# Fitting a helical minibinder to acetyl-coenzyme A synthetase

The surface this binder covers on bacterial acetyl-coenzyme A synthetase is a largely nonpolar patch where strands meet a helix, bordered by loops and charged side chains. The 73-residue minibinder lays two helices across it. All structures and outcomes here are computed, and only experiments could confirm them.

Target sequence: MELPYVLECGISGAPDDIRGQVIKASIVLTAGTEGTDALKEEIQEYVKTHTAPYKYPRIVEFRESLPKTTSGKIMRRLL

Starting binder: MSREEIDKLLEKLFKQAAEDNKEIDKAFEVLTERKKGGKGKSKELEEDEELFLDAMERNQVIMINIMRLRKES

This is the structural model for those sequences.
């Protein structure tokens, strides 16, 4: 399934209810999608209102790629 | 993309999002119960956190694509 706007996402941190931390989303966009501050705010609001408050990322970062192990697993400690 | 292509993709993404959100809710419940049990740095807690984060990563991709596709329609 080809995704038109977001290719992959790394989630780091933890829900505040569990560890007193915040969730950070590190997002790789498609080449045709502009990574603006407005888009970050839209993502945060959309997740908060369409899923649950504990799921929304307090921090959103756009990246060209995610750091991965040789086996292909996202290295969350580097996010 | 045609309107028909957008609608077919949204149908697939909504179904996937529903499955991912149920998995996230289950994983969150497990983490909440494990915190109450006082197993802060156990191997089981780390494994359950990994499952939670894996499901979150899949769901975030899907949800953001849904958000943008709906603005296109």
């Amino acid at each position: 399934m080809e995704l038109p706007y977001v290719l992959e996402c790394g989630i780091s941190g933890a829900p505040d209810d569990i560890r007193g931390q915040v969730i950070k989303a590190s997002i790789v966009l498609t080449a045709g999608t502009e990574g603006t501050d407005a888009l970050k705010e839209e993502i945060q609001e959309y997740v908060k209102t369409h899923t649950a408050p504990y799921k929304y990322p307090r921090i959103v970062e756009f990246r060209e790629s995610l750091p991965k192990t040789t086996s292909g697993k996202i290295m969350r400690r580097l996010l | 993309m045609s309107r028909e292509e957008i609608d077919k993709l949204l149908e697939k993404l909504f179904k996937q999002a529903a499955e991912d959100n149920k998995e996230i809710d289950k994983a969150f419940e497990v983490l909440t119960e494990r915190k109450k049990g006082g197993k802060g740095k156990s191997k089981e807690l780390e494994e359950d956190e990994e499952l939670f984060l894996d499901a979150m990563e899949r769901n975030q991709v899907i949800m953001i694509n849904i958000m943008r596709l709906r603005k296109e329609s």

Each trial alters the template, the best design so far, and is compared with it. Substitutions carry forward only when a variant becomes the template. Residues belong to the binder unless identified as the target's.

## Trial 1

What do D25→R, F28→Q and M67→V do together? In helix 1, D25 hydrogen-bonds to target Y54 and pairs with target K55, while F28 rests against target P15, D17, I18 and Y54. In helix 2, M67 touches target E42, I43 and Y46.

The variant ranks worse. R25 finds no lasting partner, Q28 only grazes target P53, and V67 misses target I43. Reduced packing and a positive charge near the target's lysine may both contribute.

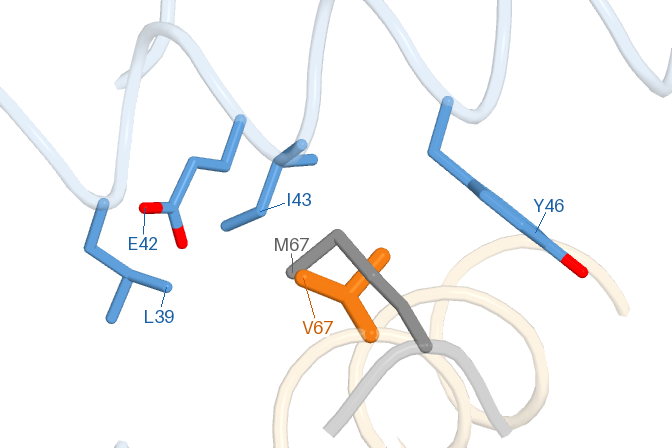
M67→V beside target L39, E42, I43 and Y46, with the old side chain gray, the new one orange and target residues blue. Dashes in these pictures mark polar contacts in a single prediction; the text follows the consensus of the predictions, so the two can differ.

## Trial 2

How does G40→E fare, at a loop position with no steady target contact?

The ranking is essentially unchanged, so the template stays. E40 also makes no lasting contact, which probably explains the indifference.

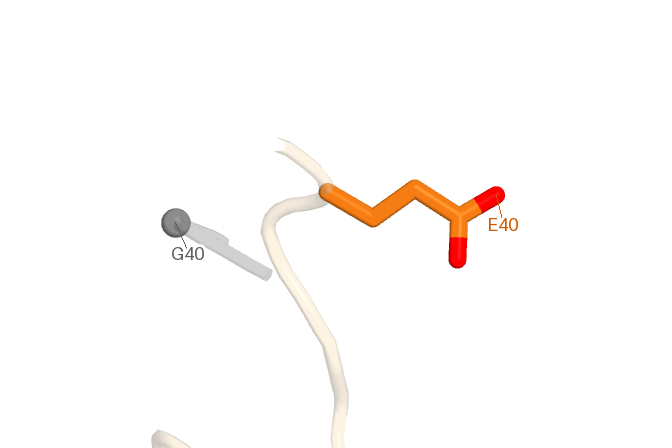
G40→E, with the old binder laid onto the new pose and no target residue close enough to draw.

## Trial 3

What follows from K12→I, E57→F and K71→E? K12 touches target M1, and K71 forms a salt bridge with target E42. E57 lies along target strand residues C9, G10 and I11, bonding to the backbone of target I11 and pairing with target R76.

This design ranks far worse and cannot be placed reliably on the target. Phenylalanine cannot supply E57's polar bonds, and E71 may repel target E42, though the effects cannot be separated.

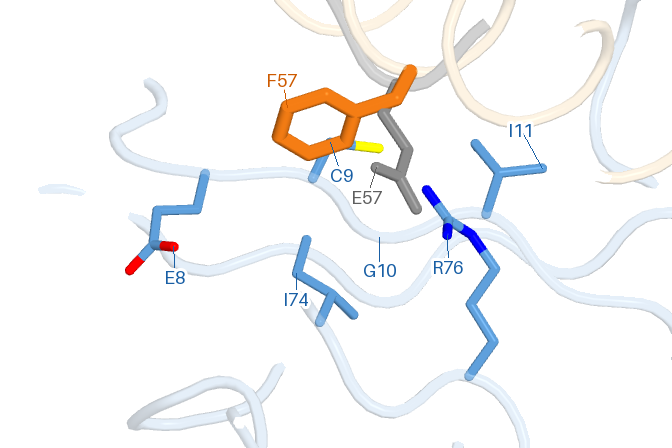
E57→F near target C9, G10, I11 and R76.

## Trial 4

How does the binder respond to I24→N, E57→D and R68→F? I24 leans on target Y54 and K55, E57 links target I11 and R76, and R68 touches target Y5.

It ranks far better and becomes the template, with all three substitutions. N24 keeps its neighbors and adds a backbone hydrogen bond with target Y54. D57 preserves the backbone bond and salt bridge on a shorter side chain, while F68 reaches target Y5, T33 and L39. Broader nonpolar packing and a less flexible acid plausibly help, but no substitution can be credited alone.

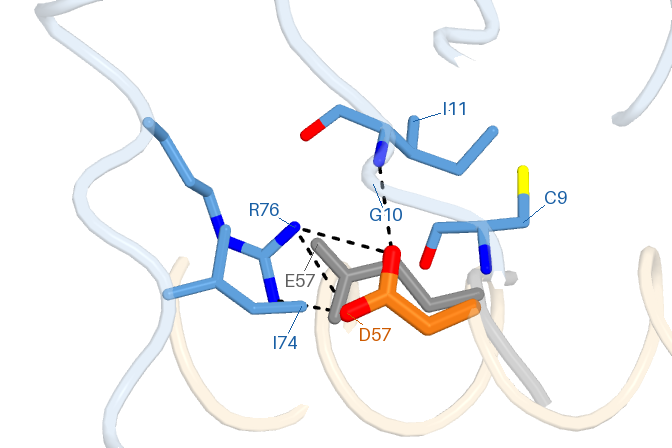
E57→D alongside target C9, G10, I11 and R76.

## Trial 5

What is the effect of Q60→E? In the middle of helix 2, Q60 sits against target C9 and I11 and hydrogen-bonds to the backbone of target K55.

The result ranks far worse, with no dependable bound arrangement. Glutamate has nearly glutamine's shape, so the likely cost is burying a negative charge among nonpolar neighbors.

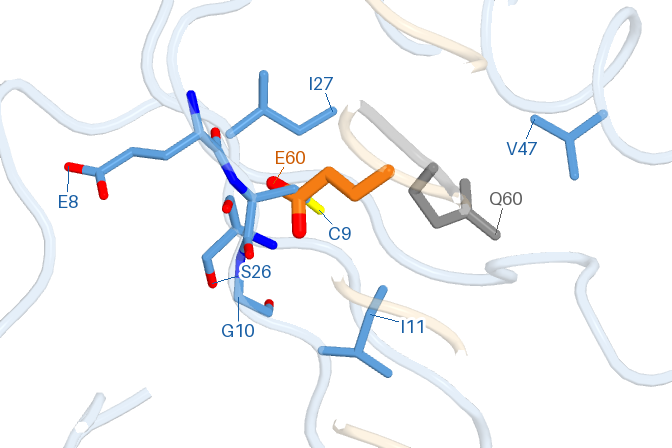
Q60→E, overlaid on the template's pose, near target C9, I11, I27 and V47.

## Trial 6

Where do K12→I, N24→D and L53→E leave the design? K12 contacts target M1, N24 meets target Y54 and K55, and L53 lies against target I11 and R76.

They leave it ranking far worse, its position on the target uncertain. The new acids would sit beside the binder's own D25, D54 and D57, so crowded negative charge is one possible cause.

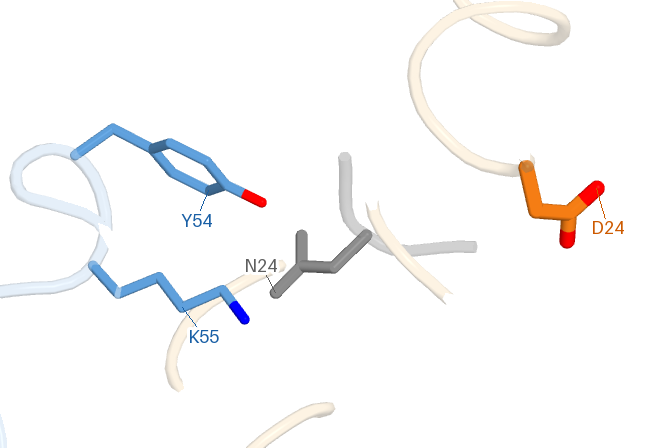
N24→D, overlaid on the template's pose, beside target Y54 and K55.

## Trial 7

What happens with E50→K, M63→H and F68→V? E50 forms salt bridges with target K73 and R76, M63 touches target T51, and F68 covers target Y5, T33 and L39.

The combination ranks far worse, and no convincing complex emerges. K50 may be repelled by the target's basic residues, and valine probably cannot span the ring's footprint. The part played by H63 is unknown.

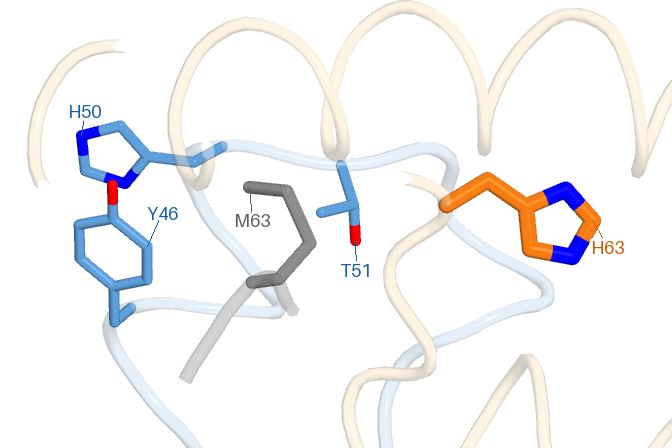
M63→H, overlaid on the template's pose, near target Y46, H50 and T51.

## Trial 8

How do N24→Y, Q60→L and M63→Q compare with the template? N24 has a backbone hydrogen bond with target Y54, Q60 contacts target C9, I11 and K55, and M63 meets target T51.

Together they rank far worse. Y24 still touches target Y54 and K55, L60 contacts target C9 and V47, and Q63 stays on target T51. However, positions 24 and 25 lose their backbone bonds with target Y54, and positions 21 and 60 their bonds to target K55. The bulky tyrosine may unseat helix 1, though it is not tested alone.

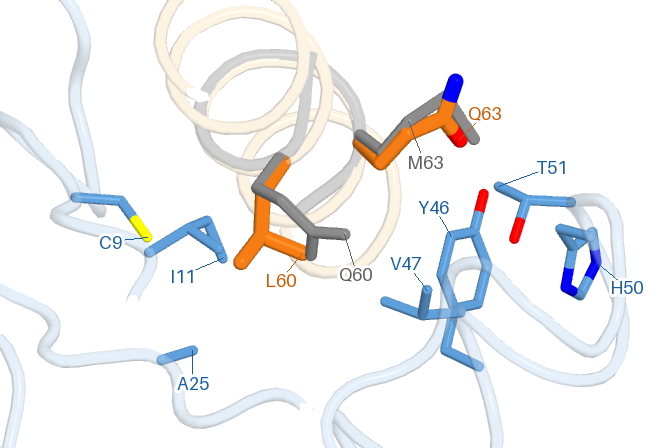
Q60→L and M63→Q among target C9, I11, V47 and T51.

## Trial 9

What does L53→H change, where leucine rests against target I11 and R76?

Histidine ranks better, and H53 joins the template. It touches the same target residues, while M56 loses contact with target I23. A partly polar ring may suit this boundary between nonpolar and charged surface, but the contacts do not explain the gain.

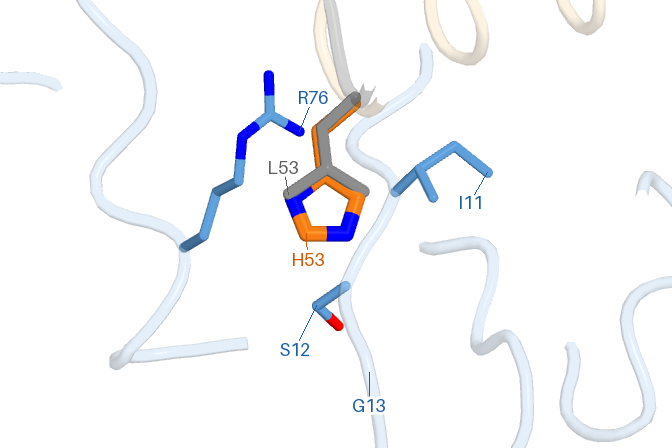
L53→H beside target I11, S12, G13 and R76.

## Trial 10

In the current template, F28 touches only target Y54. What comes of F28→H?

The two designs rank about equally, and the template keeps F28. H28 also lies against target Y54, suggesting that either ring can serve, although H53 slips away from target I11.

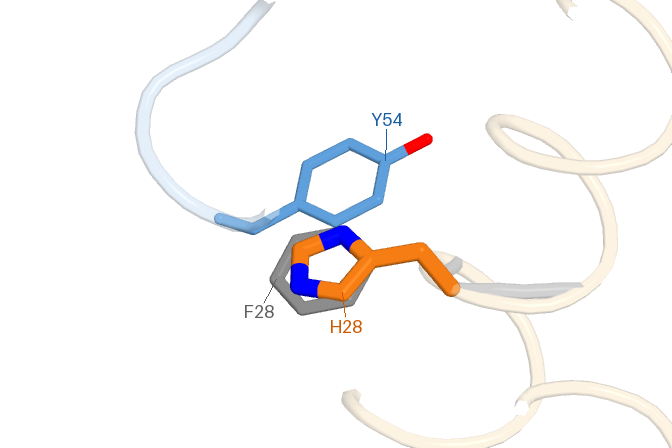
F28→H next to target Y54.

## Trial 11

How does N65→T affect the design? N65 nestles against target L3 and V6 and hydrogen-bonds to the backbone of target Y5 and V6.

With threonine it ranks far worse and has no reliable placement. Asparagine's amide can both donate and accept hydrogen bonds along an exposed backbone, and the shorter, branched threonine probably cannot reproduce that geometry.

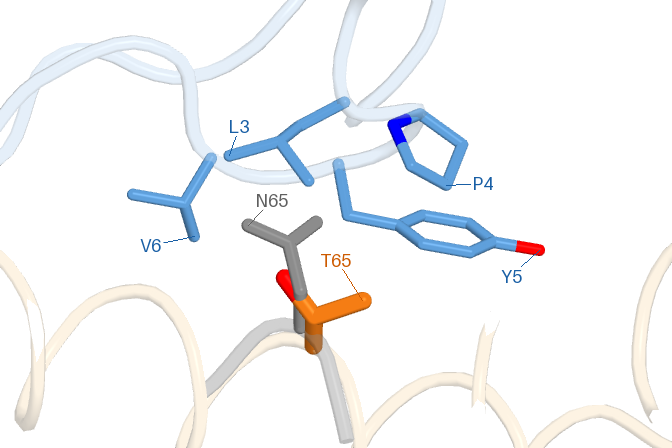
N65→T, overlaid on the template's pose, by target L3, P4, Y5 and V6.

## Trial 12

What results from F28→H, Q60→M and M63→V? F28 touches target Y54, Q60 meets target C9, I11 and the K55 backbone, and M63 contacts target T51.

This variant ranks better, and all three substitutions enter the template. H28 stays on target Y54, M60 gives up the hydrogen bond but fits against target C9, I11 and V47, and V63 touches target Y46 and T51. Elsewhere, K35 and F52 gain contact with target P15, and H53 bonds to the backbone of target G13. Since F28→H alone is neutral, improved nonpolar fit at 60, 63 or both is the likelier explanation.

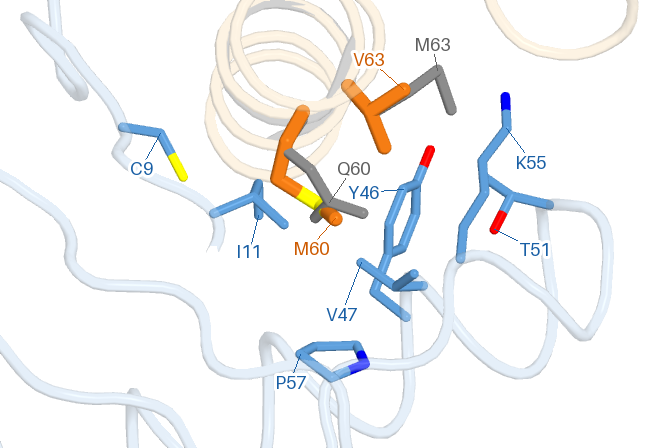
Q60→M and M63→V among target C9, I11, Y46, V47 and T51.

## Trial 13

How do E46→D, N59→F and I64→L fare together? E46 has no steady target partner, N59 hydrogen-bonds to target K55, and I64 sits among target V6, I27 and I43.

The ranking is far worse. D46 remains unengaged, L64 keeps the same neighbors, and F59 lies against target T51 and K55. N24 and D25 gain polar contacts with target K55, but N24's packing against target Y54 disappears, as do the contacts of K35 and F52 with target P15. The new ring may shift how the binder sits.

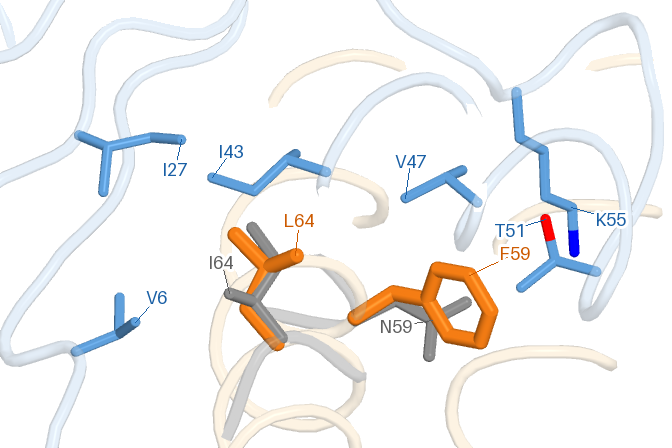
I64→L and N59→F with target V6, I27, I43, T51 and K55.

## Trial 14

What does I64→L do alone, in the pocket formed by target V6, I27 and I43?

It ranks about level with the template, which keeps I64. Leucine meets the same residues, while F68 gains and V61 loses contact with target V6. The pocket apparently accepts either isomer.

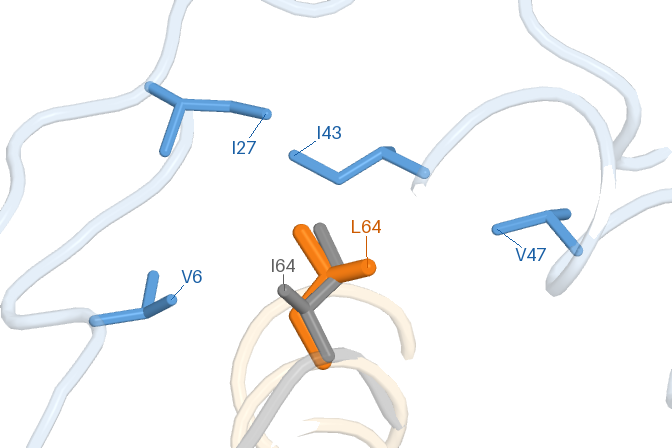
I64→L among target V6, I27, I43 and V47.

## Trial 15

What if L9→M and D54→S accompany I64→L? L9 touches target P4, D54 forms a salt bridge with target R76, and I64 occupies its nonpolar pocket.

Now the design ranks worse. M9 reaches target M1 and P4, and L64 keeps its neighbors, but S54 only brushes target R76. The backbone bonds to target G13 and P15 also vanish. With I64→L neutral alone, the missing salt bridge is a reasonable suspect, though M9 may contribute.

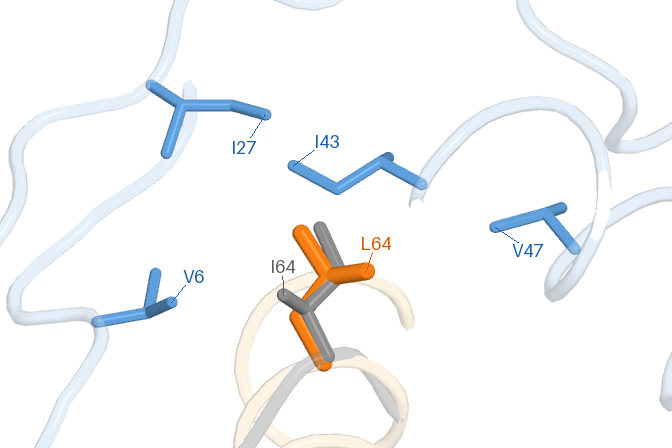
I64→L with target V6, I27, I43 and V47.

## Trial 16

What is the combined effect of L9→H, M56→F and R70→Y? L9 contacts target P4, M56 lies between target I11, Y54 and K55, and R70 hydrogen-bonds to target Y46.

The variant ranks far worse, leaving its bound position unresolved. A rigid ring may not fit where flexible methionine does, but either other substitution could also be responsible.

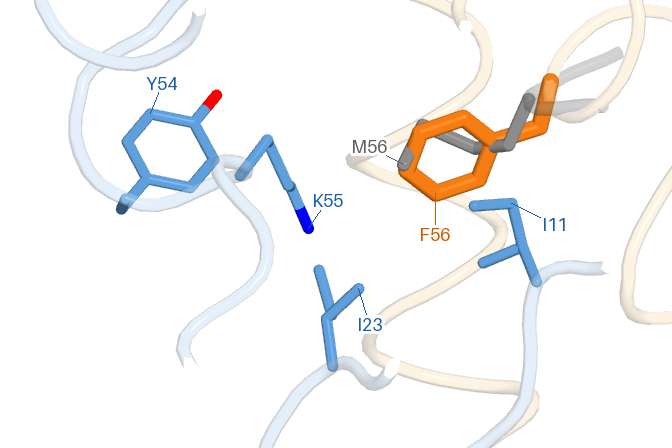
M56→F near target I11, I23, Y54 and K55.

## Trial 17

How does N59→F fare by itself, replacing the asparagine that bonds to target K55?

It ranks worse. F59 settles against target T51 and K55, and N24 and D25 gain polar contacts with that lysine while losing their backbone bonds with target Y54. The added packing apparently fails to repay the disturbed hydrogen bonds. This may account for part of the larger drop in trial 13.

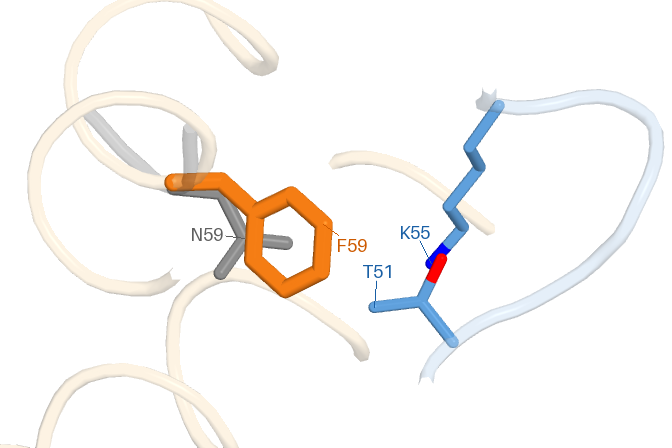
N59→F beside target T51 and K55.

## Trial 18

What do N24→V, V63→M and F68→M bring? N24 engages target Y54 and K55, V63 touches target Y46 and T51, and F68 spans target Y5, T33 and L39.

The design ranks worse. V24 keeps its neighbors, but positions 24 and 25 lose their backbone bonds with target Y54. M63 trades target Y46 for V47, and M68 misses target T33. Any of these losses could contribute.

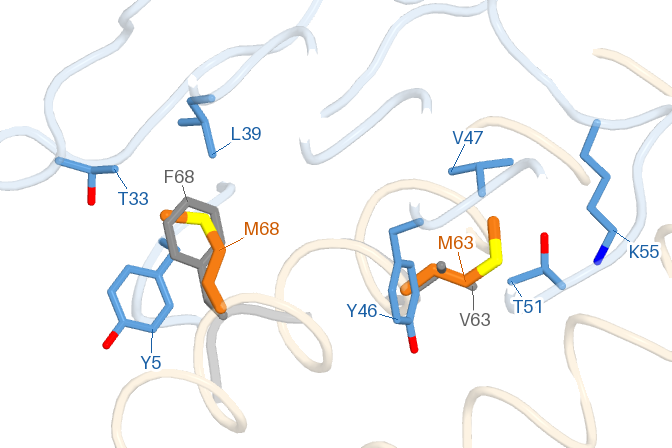
F68→M and V63→M with target Y5, T33, L39, Y46, V47 and T51.

## The resulting design

The best design is the template from trial 12, which ranks far better than the start and has a confidently predicted interface. It carries I24→N, F28→H, L53→H, E57→D, Q60→M, M63→V and R68→F.

Final binder: MSREEIDKLLEKLFKQAAEDNKENDKAHEVLTERKKGGKGKSKELEEDEELFHDAMDRNMVIVINIMFLRKES

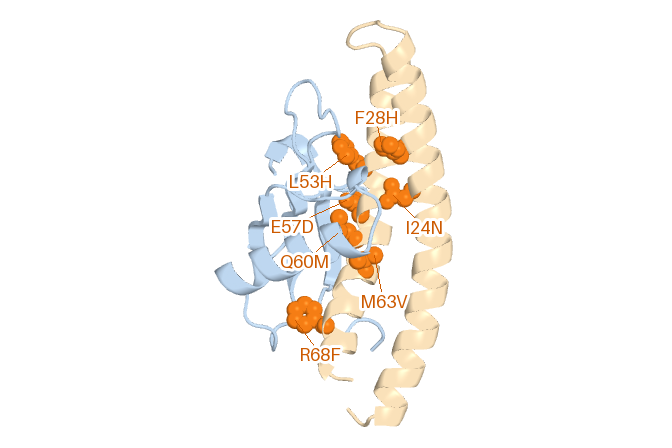
The whole final complex, with the target pale blue, the binder pale orange and side chains that differ from the start as orange spheres.

## What this target wants from a binder

The predictions favor a nonpolar face on helix 2, with M56, M60, V61, V63, I64 and M67 covering the target's strands and adjoining helix, and an aromatic F68 reaching target Y5, T33 and L39. Position 64 accepts isoleucine or leucine. The preferences for M60, V63 and F68 come from grouped substitutions and are less certain individually.

Around that core, the predictions favor well-placed polar groups: N65 on the backbone of target Y5 and V6, N59 at target K55, and the acids D54 and D57 facing target R76. Histidine is preferred to leucine at 53. On helix 1, the favored designs keep N24 and D25 bonded to target Y54, with either phenylalanine or histidine at 28.

The clearest things to avoid are a negative charge at 60, threonine at 65 and phenylalanine at 59. Grouped substitutions also caution against reversing charges in salt bridges and placing bulky rings at 24, 56 or 57. Extra packing appears to help predicted binding when the hydrogen bonds around the core stay in place.